# A minibinder against a bacterial DNA repair methyltransferase

Our target was a bacterial methylated-DNA--protein-cysteine methyltransferase, an enzyme that repairs DNA by transferring a methyl group from a damaged base onto one of its own cysteines.

Target sequence: MQRIDSLSWSELESPFGSLLAAASECGLAILMRTDSRYMPQGERGKHCPGLPLFTELSRQLEAYAAGERREFSVPLDPHGTEFQLRVWQALLRIPWGSTTSYLQLARELGNEGAVRAVGHANGRNPIHILIPCHRVIGGDGSLRGYAGGIGMKQQLLEIEGHAAQTRQAGLFG

The binder was a small helical protein of 65 residues.

Starting design: SEEEELERKMRARGLSKEERELVKRYVRAGGPRATESSLANLSKEELRRIIKLLLRGQIYFANRR

Folding the sequences together gives this model.
């Protein structure tokens, strides 16, 4: 359970909507839309809208949304079990512009039998965008789901050049 | 050696002796390429600590696969 009463936080306006950002002394611990499925409950810690980490995070998010940045350099400190942390770390190895399947991710972790557990850990990622859980899709190419909403997952994949998600609206409209 | 180079980098980044020994055990088990069976020689808490060091950017491995 992520305790947020010890984290410094801000709500950031971003190209992806309002995001809760929260950080420990060691790095960013939470980044998600304020309407996300697993938004932490309880009293928040210190409101720090001017924290240099949050200012830099906003700058990187703007550049990413504009197609000018592919990788993030903000230090990360997510809270989780050893298994969750291994899954989230494996997500970071999926390159910008690539996707993988839940089965393939389980194979990379050396446990093909853990596909459901991998999917669950992927959905519980507390740091959206920077830990790229949106890059995991169904083996059939379907998006399946996303804790920040399927529309955000589509948006992120489109920024990263995933052709299957590109609408052709306006070509004939 | 590769281990000597790793030790030098870890000292430069301020890792404690305990942290440096832990990272060396992780590298000996295969590091980023370790299988679940290779990691069985590290406790769950030890693995959590190593992964948090990686995520915080306190250590890096150049070889990605």
């Amino acid at each position: 359970m992520q305790r947020i009463d010890s984290l410094s936080w801000s709500e950031l306006e971003s190209p992806f909507g309002s995001l809760l950002a929260a950080a420990s002394e060691c790095g960013l611990a939470i980044l998600m839309r304020t309407d996300s499925r697993y938004m932490p409950q309880g009293e928040r810690g210190k409101h720090c809208p001017g924290l240099p980490l949050f200012t830099e995070l906003s700058r990187q998010l703007e550049a990413y949304a504009a197609g000018e940045r592919r990788e993030f350099s903000v230090p990360l400190d997510p809270h989780g079990t050893e298994f969750q942390l291994r899954v989230w770390q494996a997500l970071l190895r999926i390159p910008w512009g690539s996707t993988t399947s839940y089965l393939q991710l389980a194979r990379e972790l050396g446990n093909e039998g853990a596909v459901r557990a991998v999917g669950h850990a992927n959905g519980r990622n507390p740091i959206h965008i920077l830990i790229p859980c949106h890059r995991v899709i169904g083996g059939d190419g379907s998006l399946r789901g996303y804790a920040g909403g399927i529309g955000m997952k589509q948006q992120l994949l489109e920024i990263e050049g995933h052709a299957a998600q590109t609408r052709q609206a306006g070509l004939f409209g | 050696s590769e281990e000597e180079e790793l030790e030098r980098k870890m000292r430069a980044r301020g890792l404690s002796k305990e942290e440096r020994e832990l990272v060396k055990r992780y590298v000996r088990a295969g590091g980023p390429r370790a299988t679940e069976s290779s990691l069985a020689n590290l406790s769950k808490e030890e693995l959590r600590r190593i992964i948090k060091l990686l995520l915080r950017g306190q250590i890096y491995f150049a070889n990605r696969r």

The site on the target centred on an exposed loop, running through Leu76, Asp77, Pro78 and Gly80, and on the helix just after it, which presented Glu82, Leu85, Arg86 and Gln89. The starting design laid its third helix across both.

All the structures and outcomes here came from computation, and none from an assay. A script chose the substitutions, and each variant was compared with the parent sequence, meaning the best design up to that point.

## The first helix

We began with p.Lys9Arg, in the binder's first helix, where the lysine had no stable contact with the target. The variant was neither a better nor a poorer predicted binder. The arginine found no partner either, so this was one positive side chain traded for another away from the interface. We kept the parent sequence.

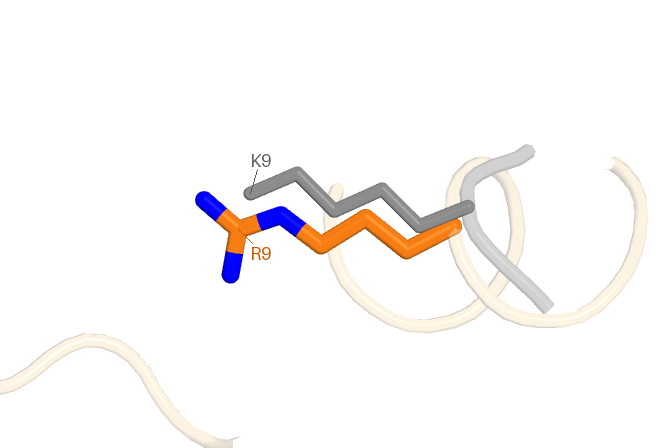
The p.Lys9Arg substitution, with the old side chain in gray and the new one in orange; target residues are blue in these close-ups, though none is near enough to appear here. In every panel, a dashed line is a polar contact in that particular model; the discussion ignores those that don't recur across predictions.

## The third helix and its neighbouring loops

The second variant combined p.Glu36Arg and p.Ile51Glu. Glu36, in a binder loop, had formed a salt bridge with the target's Arg86, while Ile51, in the third helix, had rested against the target's Leu85, Arg86 and Gln89.

This was a poorer predicted binder, and it could not be placed reliably on the target. Either substitution could have been responsible. One turned an attraction to Arg86 into a likely repulsion, and the other put a carboxylate, which is costly to strip of water, against a leucine.

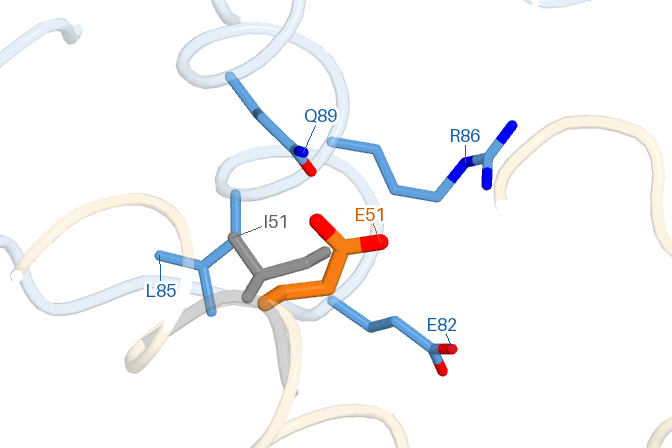
The p.Ile51Glu substitution, with target residues Glu82, Leu85, Arg86 and Gln89.

Next came p.Lys52Leu with p.Arg56Asp. Both original residues had made salt bridges to the target's Asp77. Lys52 had also hydrogen-bonded to the backbone of Pro78 and leaned on Leu85, and Arg56 had lain against Cys26 and Asp77, its backbone bonded to that of Leu76.

The pair gave a poorer predicted binder, with no dependable pose. Consider what Asp77 would have faced: both positive partners gone, and a negative charge in place of one. That was a plausible cause, though we could not divide the blame between the substitutions.

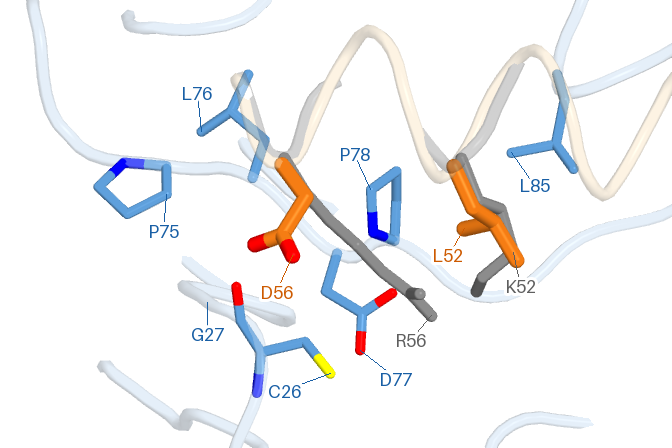
The p.Lys52Leu and p.Arg56Asp substitutions, laid onto the earlier design's pose, with target residues including Cys26, Leu76, Asp77, Pro78 and Leu85.

The fourth variant carried p.Leu54Asp and p.Arg56Tyr. The binder's Leu54 had only grazed the target's Gln89, whereas Arg56 had those contacts with Cys26, Leu76 and Asp77.

The result was a poorer predicted binder whose position on the target was uncertain. Tyrosine offered bulk but no charge to pair with Asp77. Aspartate is also a weak helix former, so position 54 may have unsettled the third helix even with little contact to lose.

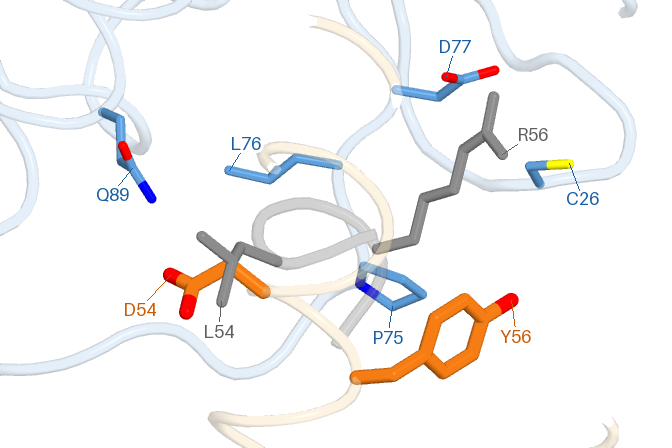
The p.Arg56Tyr and p.Leu54Asp substitutions, laid onto the earlier design's pose, with target residues Cys26, Pro75, Leu76, Asp77 and Gln89.

Then we had p.Arg64Gln, in the binder's C-terminal tail, where the arginine had no lasting contact. As a predicted binder, this variant was about level with the parent sequence. The glutamine brushed the target's Gln89 and Arg93, apparently too lightly to matter, and it was not kept.

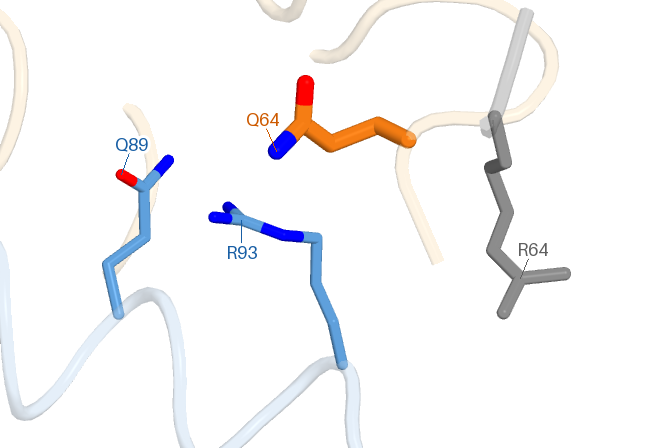
The p.Arg64Gln substitution, with the old binder laid onto the new pose, beside target residues Gln89 and Arg93.

With p.Ile51Trp, the largest side chain replaced the isoleucine that had sat against the target's Leu85, Arg86 and Gln89. Predicted binding was essentially unchanged.

The pose, however, was different: Trp51 now lay against the target's Leu53, Glu56 and Pro75. Perhaps the indole ring was too large for the original spot, and the binder found another of comparable merit. Notice that a similar outcome did not mean a similar interface. The parent sequence stayed.

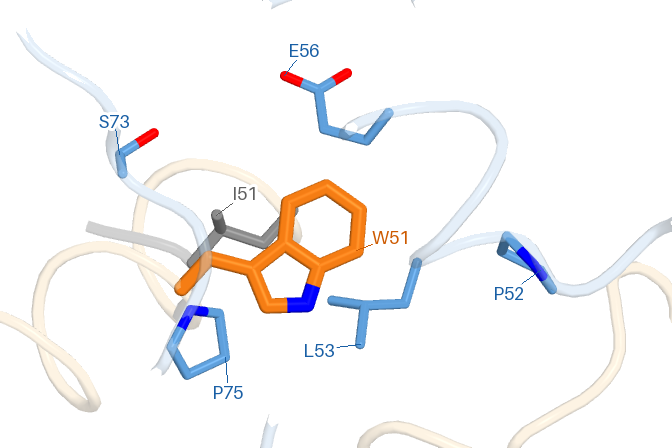
The p.Ile51Trp substitution, with the old binder laid onto the new pose, among target residues including Leu53, Glu56 and Pro75.

The seventh variant joined p.Lys44Asn to p.Lys52Met. Lys44, early in the third helix, had lain against the target's Glu82, and Lys52 had engaged Asp77, Pro78 and Leu85.

It came out a poorer predicted binder, lacking a well-defined pose. Methionine has roughly the reach of lysine but no amino group, so it could supply neither the salt bridge nor the hydrogen bond. Asparagine also removed a positive charge near Glu82, and either loss might have counted.

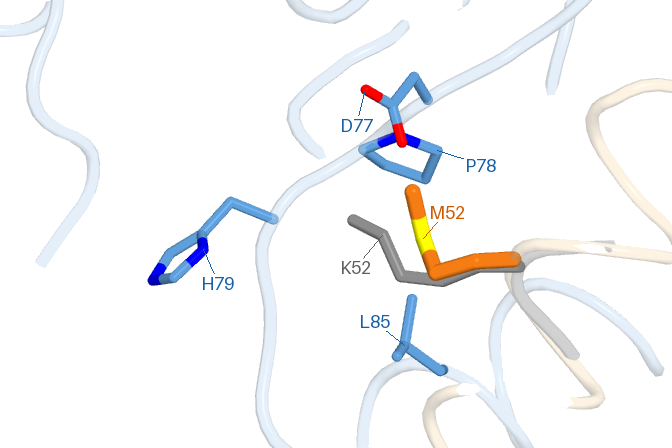
The p.Lys52Met substitution, laid onto the earlier design's pose, with target residues Asp77, Pro78, His79 and Leu85.

The p.Lys44Asn substitution then appeared with p.Pro32Asp. Lys44 had contacted the target's Glu82, and Pro32, in a binder loop, had just skimmed the target's Arg93.

Here too we got a poorer predicted binder that settled into no clear position. An aspartate near an arginine might sound attractive, but losing proline could have loosened the loop. The asparagine shared with the previous variant was another suspect, although it was never tried alone.

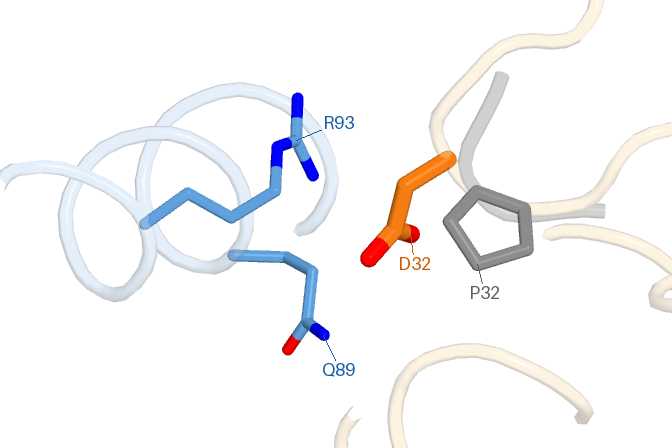
The p.Pro32Asp substitution, with target residues Gln89 and Arg93.

## Facing Glu82 and Arg86

The ninth variant was p.Leu47Ile, in the binder's third helix, where the leucine had packed against the target's Glu82. This exchange of isomers produced a much better predicted binder, and it became the parent sequence.

Ile47 touched Arg86 as well as Glu82. Contacts also appeared elsewhere: the binder's Tyr26 hydrogen-bonded to the target's Gln89, Pro32 settled against Arg93, and Gln58 against Ser73. Isoleucine branches closer to the backbone than leucine does, and that shape may have fitted the hydrocarbon stems of the two charged residues better, letting the whole binder seat more snugly.

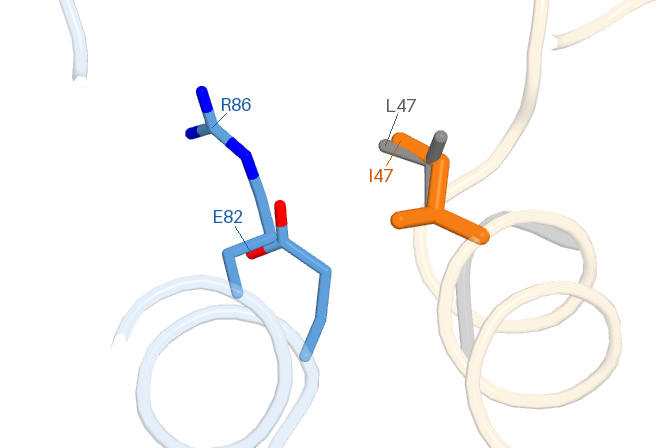
The p.Leu47Ile substitution, with target residues Glu82 and Arg86.

## Along the target loop from Ser73 to Asp77

On this new background we came to p.Arg56Gly. The binder's Arg56 now lay against the target's Cys26 and kept its backbone hydrogen bond with Leu76, but no longer showed the salt bridge to Asp77.

The glycine variant was a far poorer predicted binder, and no trustworthy pose emerged. Glycine can still make backbone hydrogen bonds, but it has no side chain to pack against Cys26, and its flexibility may have frayed the end of the helix.

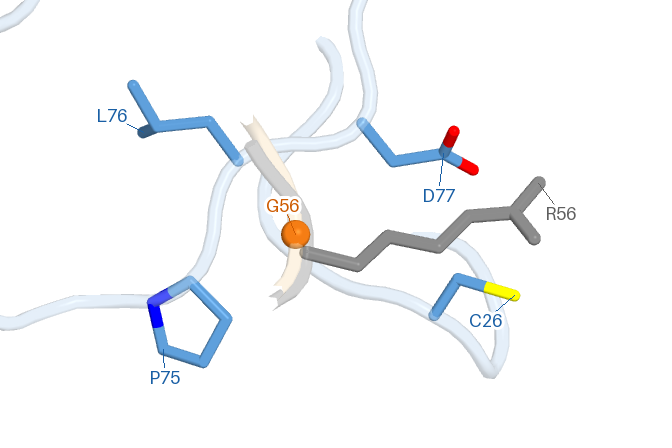
The p.Arg56Gly substitution, with target residues Cys26, Pro75, Leu76 and Asp77.

At the same position, p.Arg56Thr put a small, branched side chain in place of the arginine that contacted Cys26 and Leu76. It too was a much poorer predicted binder, without a reliable pose.

Flexibility alone therefore seemed an incomplete explanation. Glycine, threonine, aspartate and tyrosine all lack arginine's long, pliable, positive side chain, and all are weaker helix formers. Reach, charge near Asp77 and support for the backbone could each have mattered.

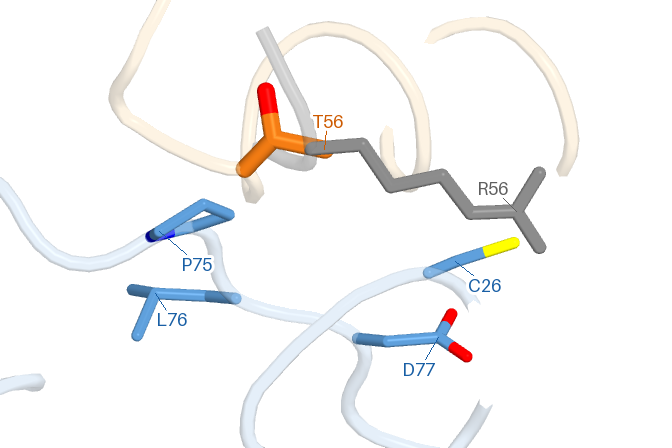
The p.Arg56Thr substitution, laid onto the earlier design's pose, with target residues Cys26, Pro75, Leu76 and Asp77.

The twelfth variant paired p.Glu36Ala with p.Gln58Met. Glu36 had been salt-bridged to the target's Arg86. Gln58, just past the third helix, had run along the target's Ser73, Val74 and Pro75 and hydrogen-bonded to the Val74 backbone.

Together they made a far poorer predicted binder, which could not be positioned with any certainty. Alanine cannot form a salt bridge, and methionine lacks glutamine's amide. Each probably cost a polar contact, but we could not tell which loss was greater.

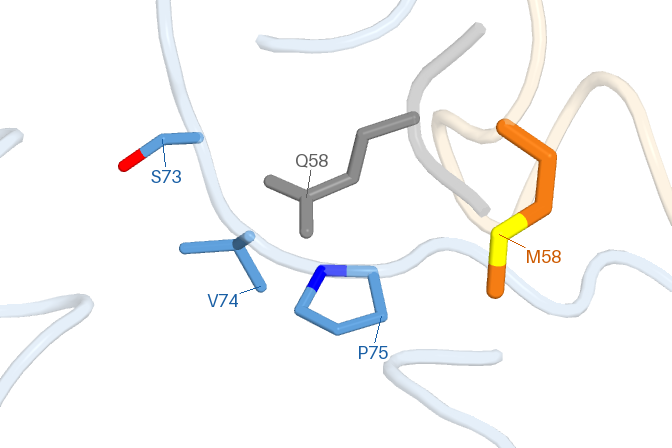
The p.Gln58Met substitution, laid onto the earlier design's pose, with target residues Ser73, Val74 and Pro75.

## Around Arg86 and Gln89

We then turned to p.Ala34Arg with p.Lys44Leu. The binder's Ala34 had made only glancing contact with the target's Arg86, and Lys44 had rested on Glu82.

The outcome was a much poorer predicted binder with an unresolved pose. A large positive residue at position 34 could have crowded and repelled the target's Arg86 and Arg93, while leucine took away the charge beside Glu82. These effects were not separated.

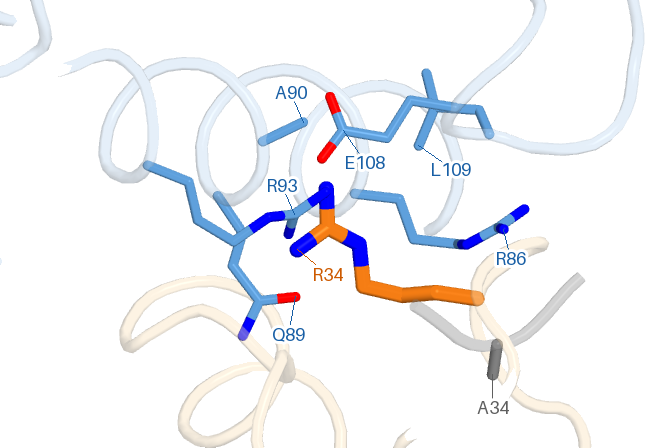
The p.Ala34Arg substitution, laid onto the earlier design's pose, with target residues including Arg86, Gln89, Arg93 and Glu108.

Another variant combined p.Ala34Ser and p.Glu36Arg, replacing the alanine that grazed the target's Arg86 and the glutamate that paired with it. This was a far poorer predicted binder than the parent sequence.

This time we had a pose to inspect. Ser34 made no stable contact, and Arg36 only brushed Glu82 and Arg86, so the salt bridge was gone. The binder's Arg56 gained contact with Asp77, evidently without compensating. The charge reversal seemed the likelier cause, though the serine may have contributed.

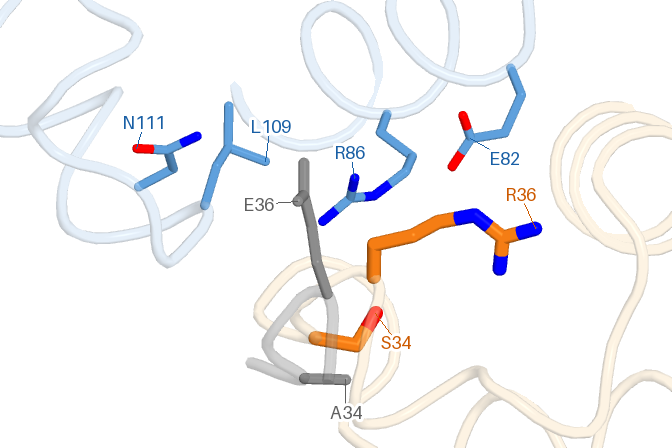
The p.Glu36Arg and p.Ala34Ser substitutions, with target residues Glu82, Arg86, Leu109 and Asn111.

Further along that binder loop, p.Leu39Lys replaced a leucine that had packed against the target's Arg86. On its own, it gave a poorer predicted binder.

Lys39 placed its positive charge close to that of Arg86, so a nonpolar contact had probably become a repulsion. Being a single substitution, this was our cleanest evidence that the surroundings of Arg86 disfavored added positive charge.

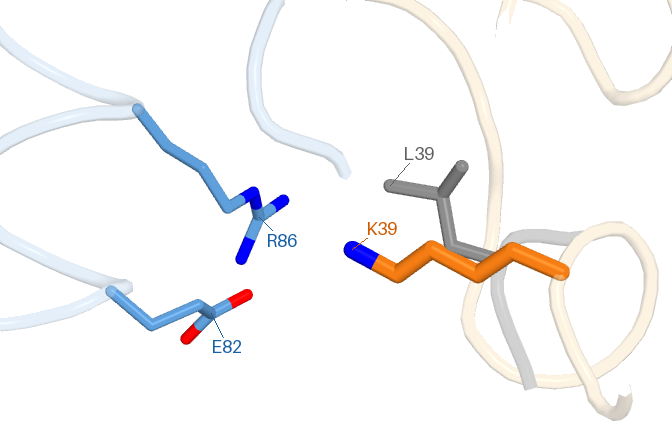
The p.Leu39Lys substitution, with target residues Glu82 and Arg86.

The sixteenth variant carried p.Tyr26Gln and p.Lys44Gln. Tyr26, in the binder's second helix, had both packed against and hydrogen-bonded to the target's Gln89, and Lys44 had contacted Glu82.

We obtained a much poorer predicted binder, again with no credible placement. Glutamine can hydrogen-bond, but it has neither tyrosine's ring and reach nor lysine's charge. Every variant that replaced Lys44 had fared worse, yet each had a second substitution, so the case for lysine remained circumstantial.

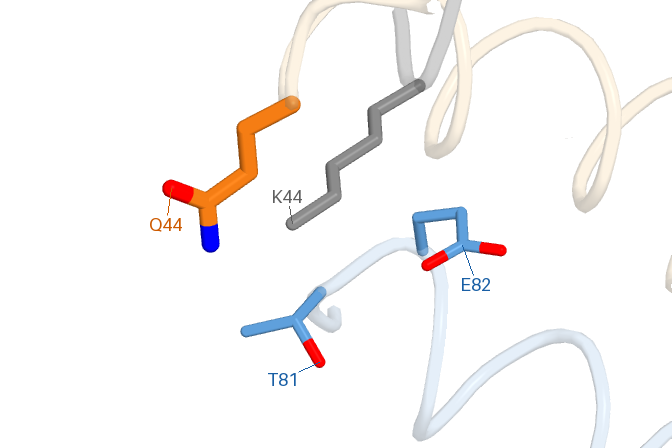
The p.Lys44Gln substitution, laid onto the earlier design's pose, with target residues Thr81 and Glu82.

## The second and third helices

Then came p.Lys17Glu, in the binder's second helix, with p.Ile50Val, in its third. Neither original residue had any consistent contact with the target. The variant was a far better predicted binder, and both substitutions entered the parent sequence.

Neither new residue held a stable contact either. The gains appeared in the binder's tail, where Asn63 formed a backbone-to-backbone hydrogen bond with the target's Arg93 and packed against Pro95. The local contacts did not explain this. A shift in the binder's internal packing or charge balance was possible, but neither substitution could be credited alone.

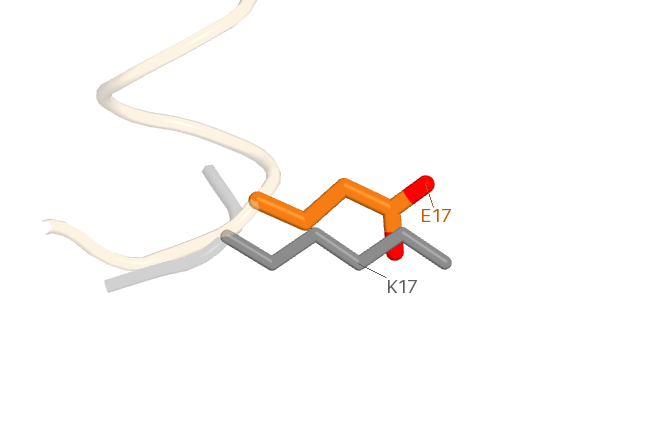
The p.Lys17Glu substitution, with no target residue near enough to be drawn.

## What this target wants from a binder

That variant was the best overall. It carried p.Lys17Glu, p.Leu47Ile and p.Ile50Val, and it was a far better predicted binder than the starting design, with a confidently modelled interface.

Final design: SEEEELERKMRARGLSEEERELVKRYVRAGGPRATESSLANLSKEEIRRVIKLLLRGQIYFANRR

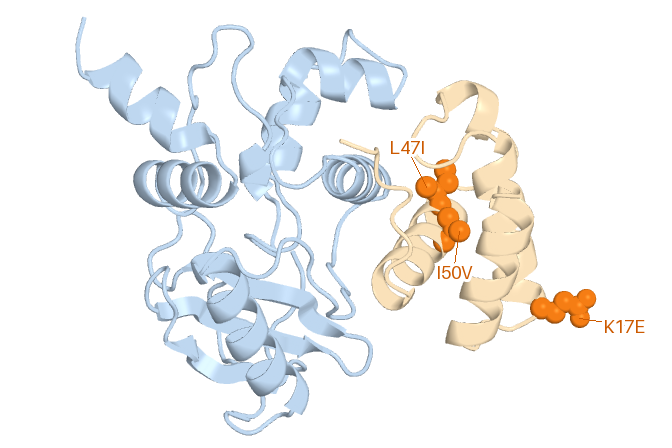
The whole final complex, with the target in pale blue, the binder in pale orange and the side chains that differ from the start as orange spheres.

The predictions favored a helix that met the target's Glu82, Leu85, Arg86 and Gln89 with compact nonpolar side chains, isoleucine at binder positions 47 and 51. They favored long, positive residues toward the target's acidic side and exposed loop: Lys52 paired with Asp77, Arg56 against Cys26, and, less certainly, Lys44 beside Glu82. Arg48, never varied, bonded to the Gly80 backbone.

Much of the remaining interface used the target's main chain. The binder's Leu55 and Arg56 bonded to Leu76, Gln58 to Val74, and the tail to Arg93 and Gly97. Tyr26 supplied a ring and a hydrogen bond at Gln89, while Leu39 covered Arg86. Glutamate at position 36 was preferred in the combinations tried, although its salt bridge was not among the final contacts.

The predictions disfavored added positive charge near the target's Arg86, small side chains at binder position 56 and, in paired substitutions, an acid at position 51 or a nonpolar residue at 52. They favored leaving the polar partners in place while making small changes of shape in nonpolar residues, and keeping an eye on positions that did not touch the target at all.